# Shaping a nanobody against a UPF0201 protein

The surface this nanobody covers combines a helix, neighboring strands and two loops, with a hydrophobic patch set among charged and polar side chains. It belongs to UPF0201 protein E6H16_10475 from Candidatus Bathyarchaeota archaeon.

Target: MTDSGSDNILVEAVVEVRPSEDIEKVKTALSKVITGPIDIVETGQNRFNLRMRSNQRSSLDKLKMIIQRDRIRTAARAVLNRHIEGETLEVYLNKQVAYAGHVSFSQPEGESPLGPIRLVIRSSNLNNVVNWLTSGS

Starting nanobody: QVQLVESGGGLVQAGGSLRLSCAASGIIFSNYIMAWYRQDPGKQRALVARITDADSTYYDDSVKGRFTISRDNAKNTVHLQMNSLKPEDTAVYYCNALNTRTSETYWGQGTQVTVSS

In silico complex, binder last:
């Protein structure tokens, strides 16, 4: 851990739960890649968003571990850097791959019929965050 | 401490009915999505029916029209009325409570339903 709780980072992850989906499985998928309190917002009749918000870099520890374990650091860094706009980084993760304990970056729509995990990271120093996420230590 | 206790399971002939009950303690029921799951021998638990804190319901296709989930927030109970039972409904049925604010999940110990042909 290179930074204290004064990291000036905001992390938000959101994933949709369709009516036919098992909330427990979608919650598991989200929890495989992030850490933190998750709330559930009903967005329609038996449709939900699972949402995690955190101001701690450590909420990304599981994601960092998967990137290192699966040896995708260079590819992940390229994807993450490409999606920085100002102080906001927005990427999408395949929900089914996350459930299996892996990471696959996906398109915002159209790639999976059940929708992706939307990950947004805001920081005044996103380069440092991306370097940390994709480092070997 | 959150506890969920299922009751109402048993042996019934095909075409019969059972009413499962789940009594919850240690929670404020209105903050929870309640559900029934079942576990077939050798398989993972599968969602059967769900009722939200706004009383919206969902049913798996295999039980739609035959099963009805309901909740009584004053008594902290949820029920599953199971009609027109089939042998393939044989399973252990679990009550599930999911906190909408924290996503914390609680499970009961399960109640066996056996439907004979």
């Amino acid at each position: 851990m290179t930074d204290s709780g004064s990291d000036n980072i905001l992390v938000e992850a959101v994933v949709e739960v369709r009516p036919s989906e098992d909330i427990e499985k979608v919650k598991t998928a989200l929890s495989k890649v992030i850490t933190g309190p998750i709330d559930i917002v009903e967005t329609g009749q038996n449709r939900f968003n699972l949402r995690m918000r955190s101001n701690q870099r450590s909420s990304l520890d599981k994601l960092k571990m998967i990137i290192q374990r699966d040896r995708i650091r260079t590819a992940a860094r390229a994807v993450l850097n490409r999606h920085i706009e100002g102080e906001t980084l927005e990427v999408y993760l395949n929900k089914q791959v996350a459930y299996a304990g892996h990471v696959s970056f996906s398109q915002p729509e159209g790639e999976s019929p059940l929708g992706p995990i939307r990950l947004v990271i805001r920081s005044s120093n996103l380069n440092n965050v991306v370097n940390w996420l994709t480092s070997g230590s | 401490q959150v506890q969920l206790v299922e009751s109402g399971g048993g042996l019934v002939q095909a075409g019969g009915s059972l009413r499962l009950s789940c009594a919850a303690s240690g929670i404020i029921f209105s903050n929870y999505i309640m559900a029934w799951y079942r576990q077939d021998p050798g398989k993972q638990r599968a969602l059967v029916a769900r009722i939200t804190d706004a009383d919206s319901t969902y049913y798996d296709d295999s039980v739609k029209g035959r099963f009805t989930i309901s909740r009584d927030n004053a008594k902290n109970t949820v029920h599953l009325q199971m009609n027109s039972l089939k042998p393939e409904d044989t399973a252990v049925y679990y009550c599930n409570a999911l906190n909408t604010r924290t996503s914390e999940t609680y499970w009961g110990q399960g109640t066996q339903v056996t439907v004979s042909s």

Numbering runs sequentially along each chain, not by an antibody scheme. Target residues are labelled as such, and all others belong to the binder. Every structure and binding change here is a computational prediction, unconfirmed by measurement.

At the start, CDR1 touches target I23 and F48, CDR2 lies against the loops around target P19 and N46, and CDR3 reaches target E24, K27, I38 and I40. Each step mutates the current lead, meaning the best design so far, and is compared with it.

## Step 1: S56I and Y58R

Q: In CDR2, S56 hydrogen-bonds to target N46, and Y58 rests on target P19, S20 and N46. True or false: the S56I/Y58R variant would outperform the current lead.

A: False; it is predicted to fall far short and is dropped. No reliable bound pose emerges. Isoleucine lacks serine's hydroxyl and arginine replaces a ring with a flexible charge, so either could be responsible.

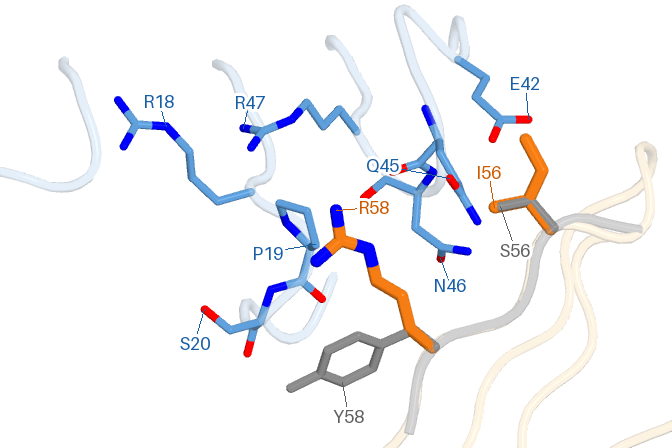
S56I and Y58R overlaid on the earlier pose, with old side chains gray, new ones orange and target residues, including P19 and N46, blue. These views use one predicted model apiece and draw its polar contacts as dashes; a bond that most other predictions lack is treated as absent in the text.

## Step 2: I33V and R50H

Q: I33 in CDR1 contacts target I23 and F48. R50 in CDR2 touches target I23 and hydrogen-bonds to target N46 and the backbone of target P19 and E21. How does I33V with R50H change binding?

A: It sharply erodes predicted binding, leaving no dependable pose. Histidine probably cannot span arginine's hydrogen bonds, though the smaller valine may also matter.

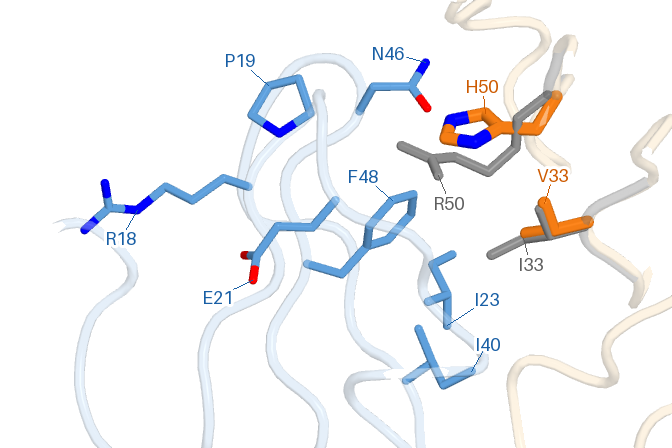
I33V and R50H overlaid on the earlier pose, near target P19, E21, I23 and F48.

## Step 3: R101I

Q: R101 in CDR3 only grazes target I38 and D39. Could R101I weaken the interaction?

A: Yes, the predicted loss is large, and the binder's placement becomes uncertain. Such light contacts do not explain this, although longer-range attraction to acidic target D39 may contribute.

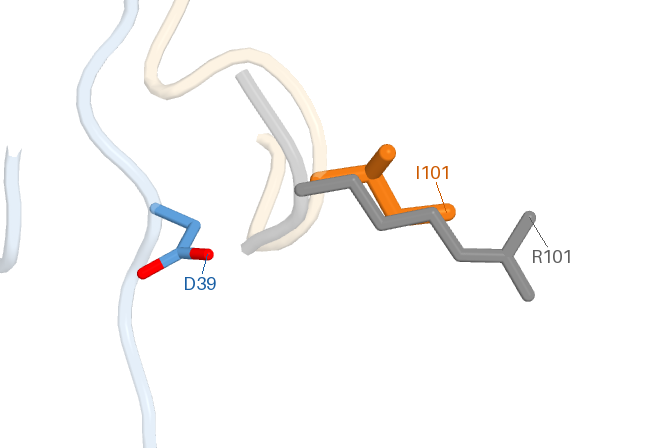
R101I beside target D39.

## Step 4: S56H, T57Y and Y58T

Q: S56 and the backbone of T57 hydrogen-bond to target N46, while Y58 covers target P19, S20 and N46. Should S56H/T57Y/Y58T be considered a gain-of-binding variant?

A: No, modelled binding falls steeply, with no convincing pose. Changing three consecutive CDR2 residues plausibly spoils the fit around target N46, but no single mutation can be blamed.

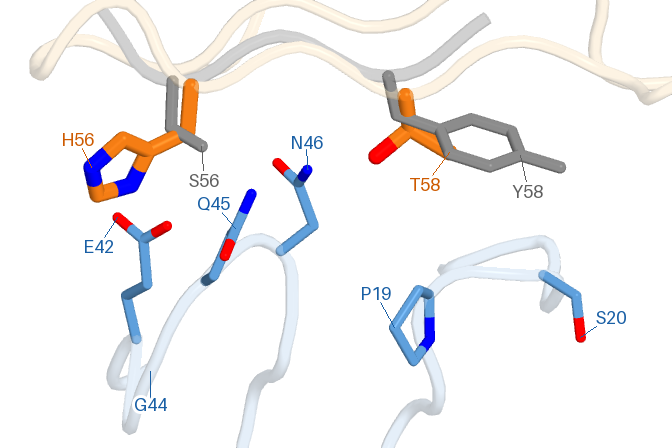
S56H and Y58T near target P19, S20 and N46.

## Step 5: D53R

Q: D53 in CDR2 sits close to target E42, which is also negative. True or false: D53R strengthens binding.

A: True, predicted binding improves, and D53R is kept. R53 makes no lasting target contact, so the likely benefit is relief of charge repulsion. The gain comes even though S56 and Y58 lose some contact with target N46, and S103 loses its backbone hydrogen bond to target I38.

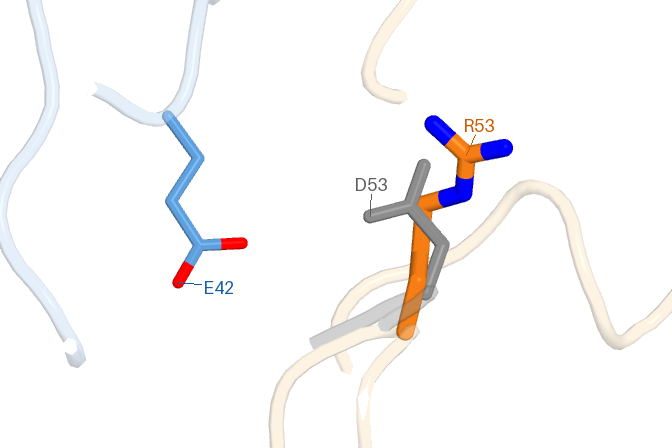
D53R beside target E42.

## Step 6: S56Q

Q: S56 hydrogen-bonds to target N46 through both backbone and side chain. Is the S56Q variant worse at binding than the current lead?

A: Yes, it is predicted to be far worse and cannot be placed reliably. Glutamine can also form hydrogen bonds, which suggests that serine's short reach matters beside this loop.

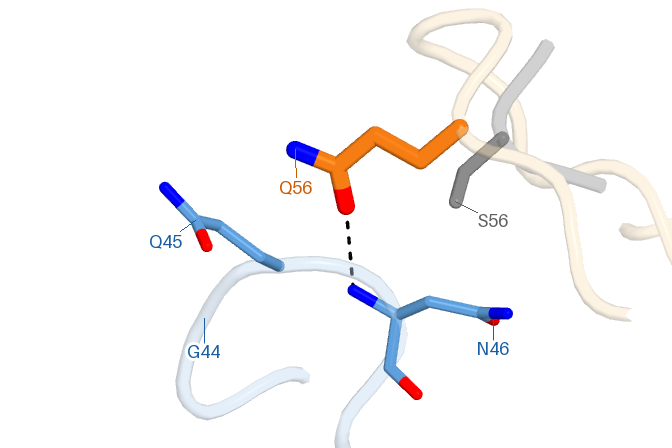
S56Q near target G44, Q45 and N46.

## Step 7: R50K

Q: R50 leans on target I23 and bonds to target N46 and the backbone of target P19 and E21. True or false: R50K would outperform the current lead.

A: False; computed binding is much weaker, with no trustworthy pose. Lysine keeps the charge, so the site probably needs arginine's broad guanidinium group, which donates hydrogen bonds in several directions.

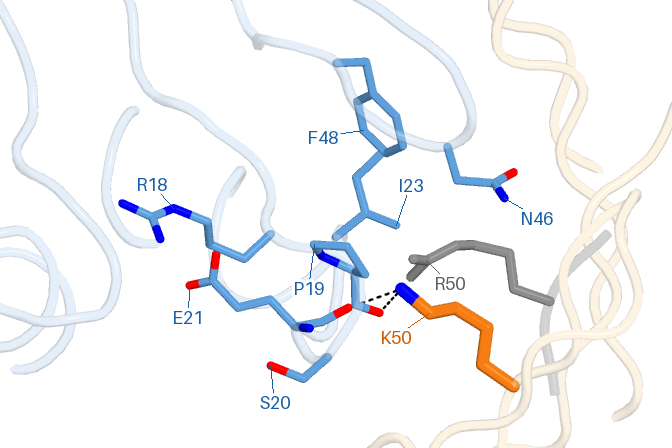
R50K among target P19, E21, I23 and N46.

## Step 8: T57S, N99S and T105S

Q: The T57 backbone bonds to target N46. In CDR3, N99 brushes target I40, while T105 presses on target E24 and hydrogen-bonds to target E24 and K27. How do T57S, N99S and T105S change binding?

A: They boost predicted binding, and all three are carried forward. S57 and S99 only skim target N46 and I40, respectively. S105 keeps the bond to target E24, and framework L47 now meets target D22. Smaller side chains may let the binder settle better, though this step cannot apportion credit.

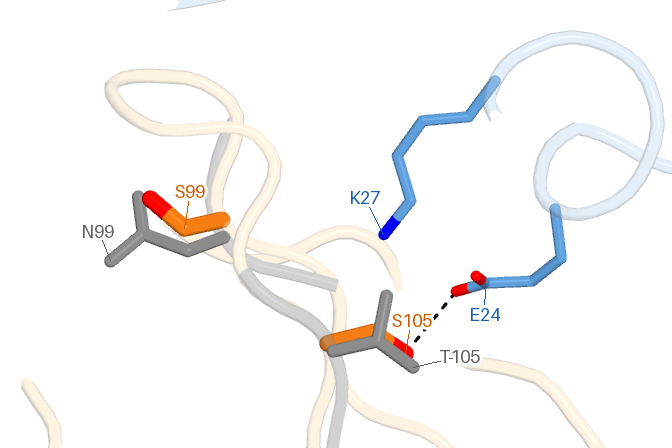
T105S and N99S, with target E24 and K27.

## Step 9: T100W

Q: T100 in CDR3 lies against target I40, and their backbones share a hydrogen bond. Could T100W weaken the interaction?

A: Yes, it is expected to weaken it. W100 keeps the backbone bond but loses the packing, while I33 gains contact with target I40. The large indole apparently fits this strand less well than threonine.

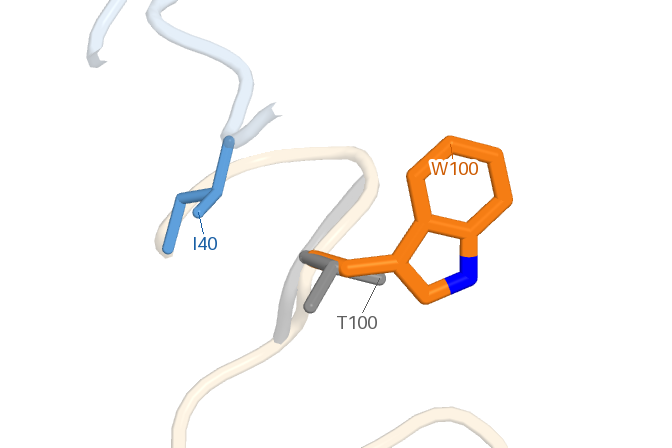
T100W beside target I40.

## Step 10: S105T

Q: S105 hydrogen-bonds to target E24 on the helix. Should the reversion S105T be considered a gain-of-binding variant?

A: No, it loses much of its predicted binding. T105 regains packing on target E24 and a bond to target K27, but framework L47 and W107 lose their contacts with target D22 and E24, respectively. The extra methyl group may lift the framework away. This isolated change suggests that T105S contributes to the gain in step 8.

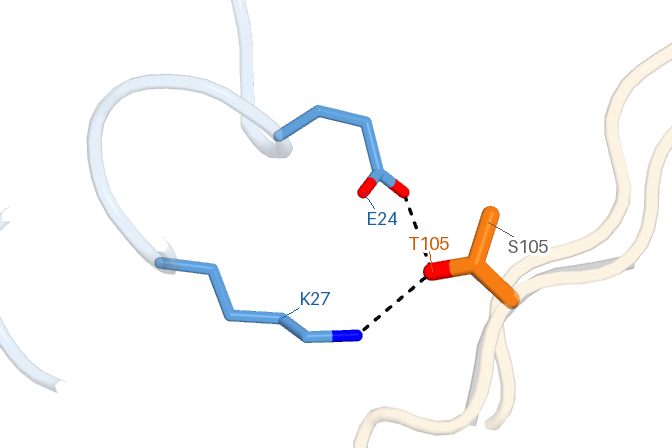
S105T beside target E24 and K27.

## Step 11: Y58H, L98Y and E104Y

Q: Y58 rests on target P19 and S20. In CDR3, L98 nestles against target I23 and I40, and E104 hardly reaches target K27. True or false: Y58H/L98Y/E104Y strengthens binding.

A: False; modelled binding gets far weaker, and no clear pose remains. Tyrosine may crowd the hydrophobic patch that leucine fills, but the other two mutations cannot be ruled out.

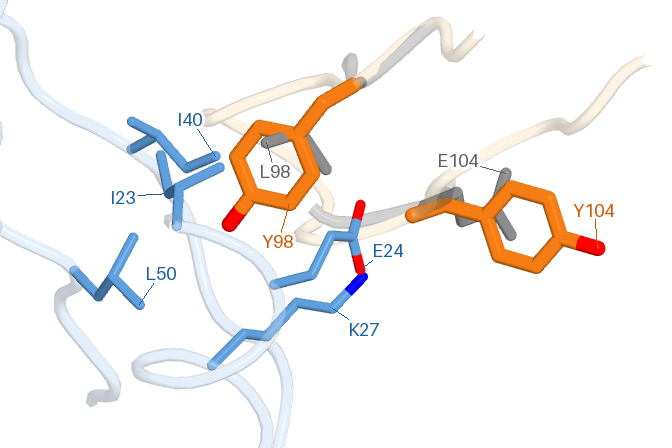
L98Y and E104Y overlaid on the earlier pose, near target I23, K27 and I40.

## Step 12: S103T

Q: In the current lead, CDR3 residue S103 contacts target I38 and I40. Its backbone bonds to target K27, and both its backbone and hydroxyl bond to the backbone of target I38. Is S103T worse at binding?

A: Yes, it is predicted to be worse. T103 adds contacts with target K27 and D39, but the bonds to target I38 vanish, as does the backbone bond from T100 to target I40. A branched side chain probably disturbs the pairing of CDR3 with this strand.

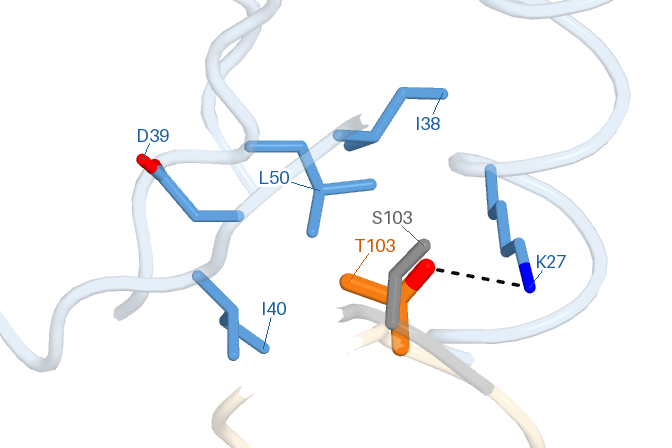
S103T among target K27, I38, D39 and I40.

## Step 13: S56L, L98H and S99N

Q: S56 touches target Q45 and bonds to target N46, L98 contacts target I23 and I40, and S99 grazes target I40. True or false: S56L/L98H/S99N would outperform the current lead.

A: False; it is computed to do far worse, without a credible pose. A greasy residue at a polar site and a polar ring at a greasy site are both plausible causes, though neither is isolated.

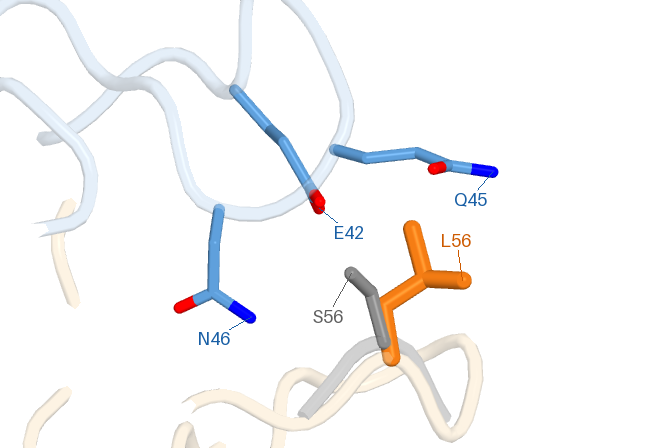
S56L overlaid on the earlier pose, near target E42, Q45 and N46.

## Step 14: S103N

Q: S103 sits against target I38 and I40, hydrogen-bonding to target K27 and I38. How does S103N change binding?

A: It greatly erodes predicted binding. N103 keeps its backbone bond to target K27 and touches target K27 and I38, while L98 also reaches target K27. However, the bonds to target I38 and between T100 and target I40 disappear, again suggesting too little room for a larger residue.

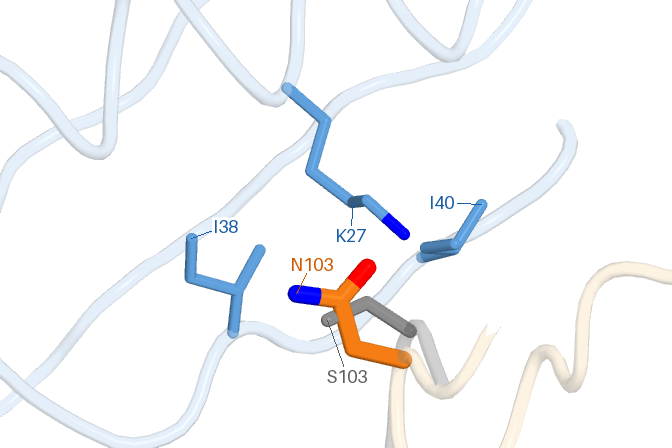
S103N near target K27, I38 and I40.

## Step 15: T52S

Q: T52 in CDR2 now presses against target E42, N46 and F48. Could T52S weaken the interaction?

A: Unlikely; it is predicted to strengthen it, and T52S joins the current lead. S52 stays against target F48 and hydrogen-bonds to target E42, while S56 regains a bond to the backbone of target N46. Shedding the methyl group may let the hydroxyl orient better.

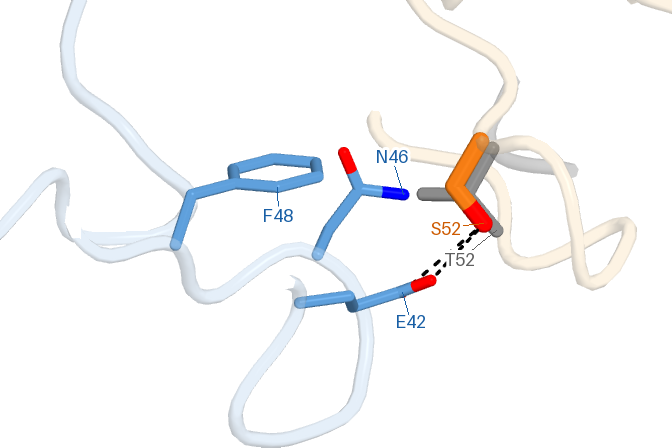
T52S among target E42, N46 and F48.

## Step 16: Y58V and S103A

Q: Y58 covers target P19, S20 and N46. S103 contacts target K27, I38 and I40, with backbone bonds to the first two. Should Y58V/S103A be considered a gain-of-binding variant?

A: Yes, it gains predicted binding, and both mutations stay. V58 touches target P19 and N46. A103 keeps the bond to target K27 and nestles against target I38 and I40, though its bond to target I38 goes, as does the S56 bond to the backbone of target N46. Compact nonpolar groups may suit both sites, but their effects cannot be separated.

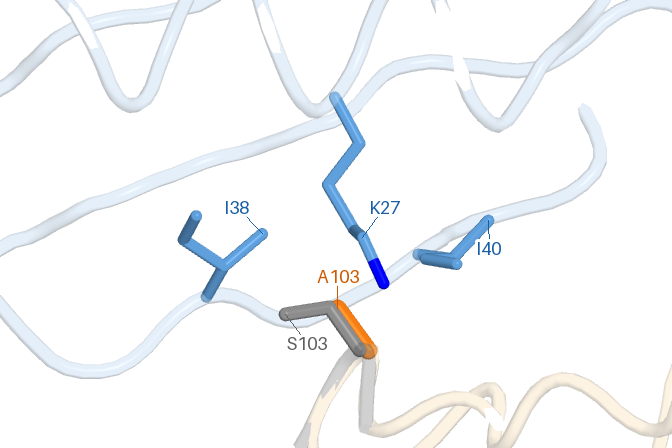
S103A near target K27, I38 and I40.

## Step 17: A103Y

Q: A103 rests on target I38 and I40, with its backbone bonded to target K27. True or false: A103Y strengthens binding.

A: False; predicted binding gets much weaker, so alanine stays. Y103 retains target K27 and I38 as partners and adds packing and a hydrogen bond with target D39, but leaves target I40. The new bond apparently cannot offset the bulk.

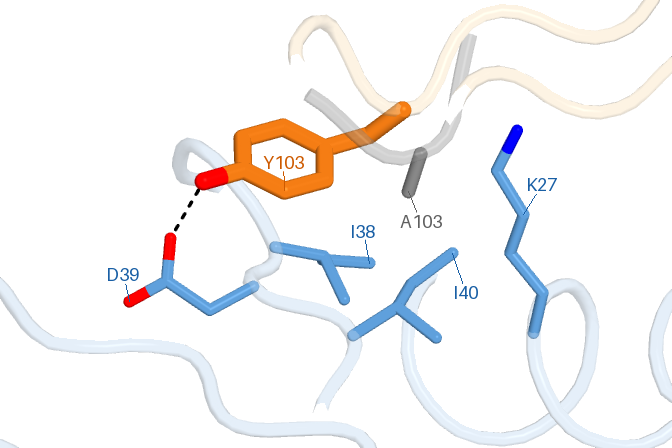
A103Y among target K27, I38, D39 and I40.

## The resulting design

The best design comes from step 16 and carries T52S, D53R, T57S, Y58V, N99S, S103A and T105S. It is predicted to bind far better than the start, with a confidently modelled interface.

Final nanobody: QVQLVESGGGLVQAGGSLRLSCAASGIIFSNYIMAWYRQDPGKQRALVARISRADSSVYDDSVKGRFTISRDNAKNTVHLQMNSLKPEDTAVYYCNALSTRTAESYWGQGTQVTVSS

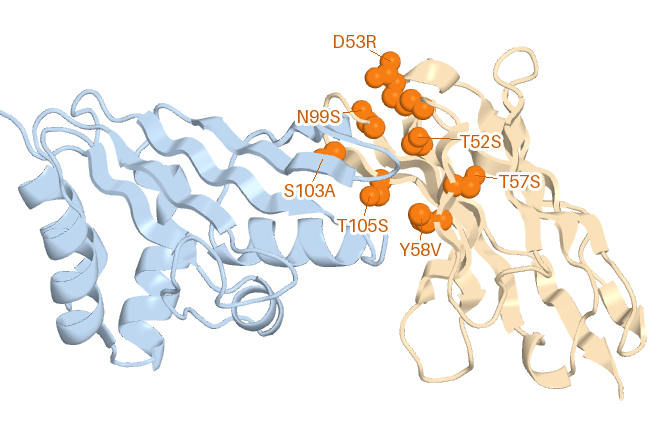
The whole final complex, with the target pale blue, the binder pale orange and side chains that differ from the start as orange spheres.

## What this target wants from a binder

In CDR2, the predictions favor arginine at 50 to bridge the target's loops, and serines at 52 and 56 to hydrogen-bond with target E42 and N46. They prefer arginine to aspartate at 53, near target E42, and accept valine at 58 against target P19.

In CDR3, they favor threonine at 100, its backbone paired with target I40, along with arginine at 101, alanine or serine at 103, and serine at 105 facing target E24 and K27. The best model also keeps hydrophobic I33 on target F48 and L98 on target I23 and I40. Framework Y37 and L47 hold target D22, while W107 and CDR3 residue N96 engage target E24.

The predictions argue against lysine at 50, a long side chain at 56, isoleucine at 101 and added bulk at 100 or 103. Even one extra methyl group on serine is unfavorable at 52, 103 and 105, where added local contacts seem to cost better ones nearby.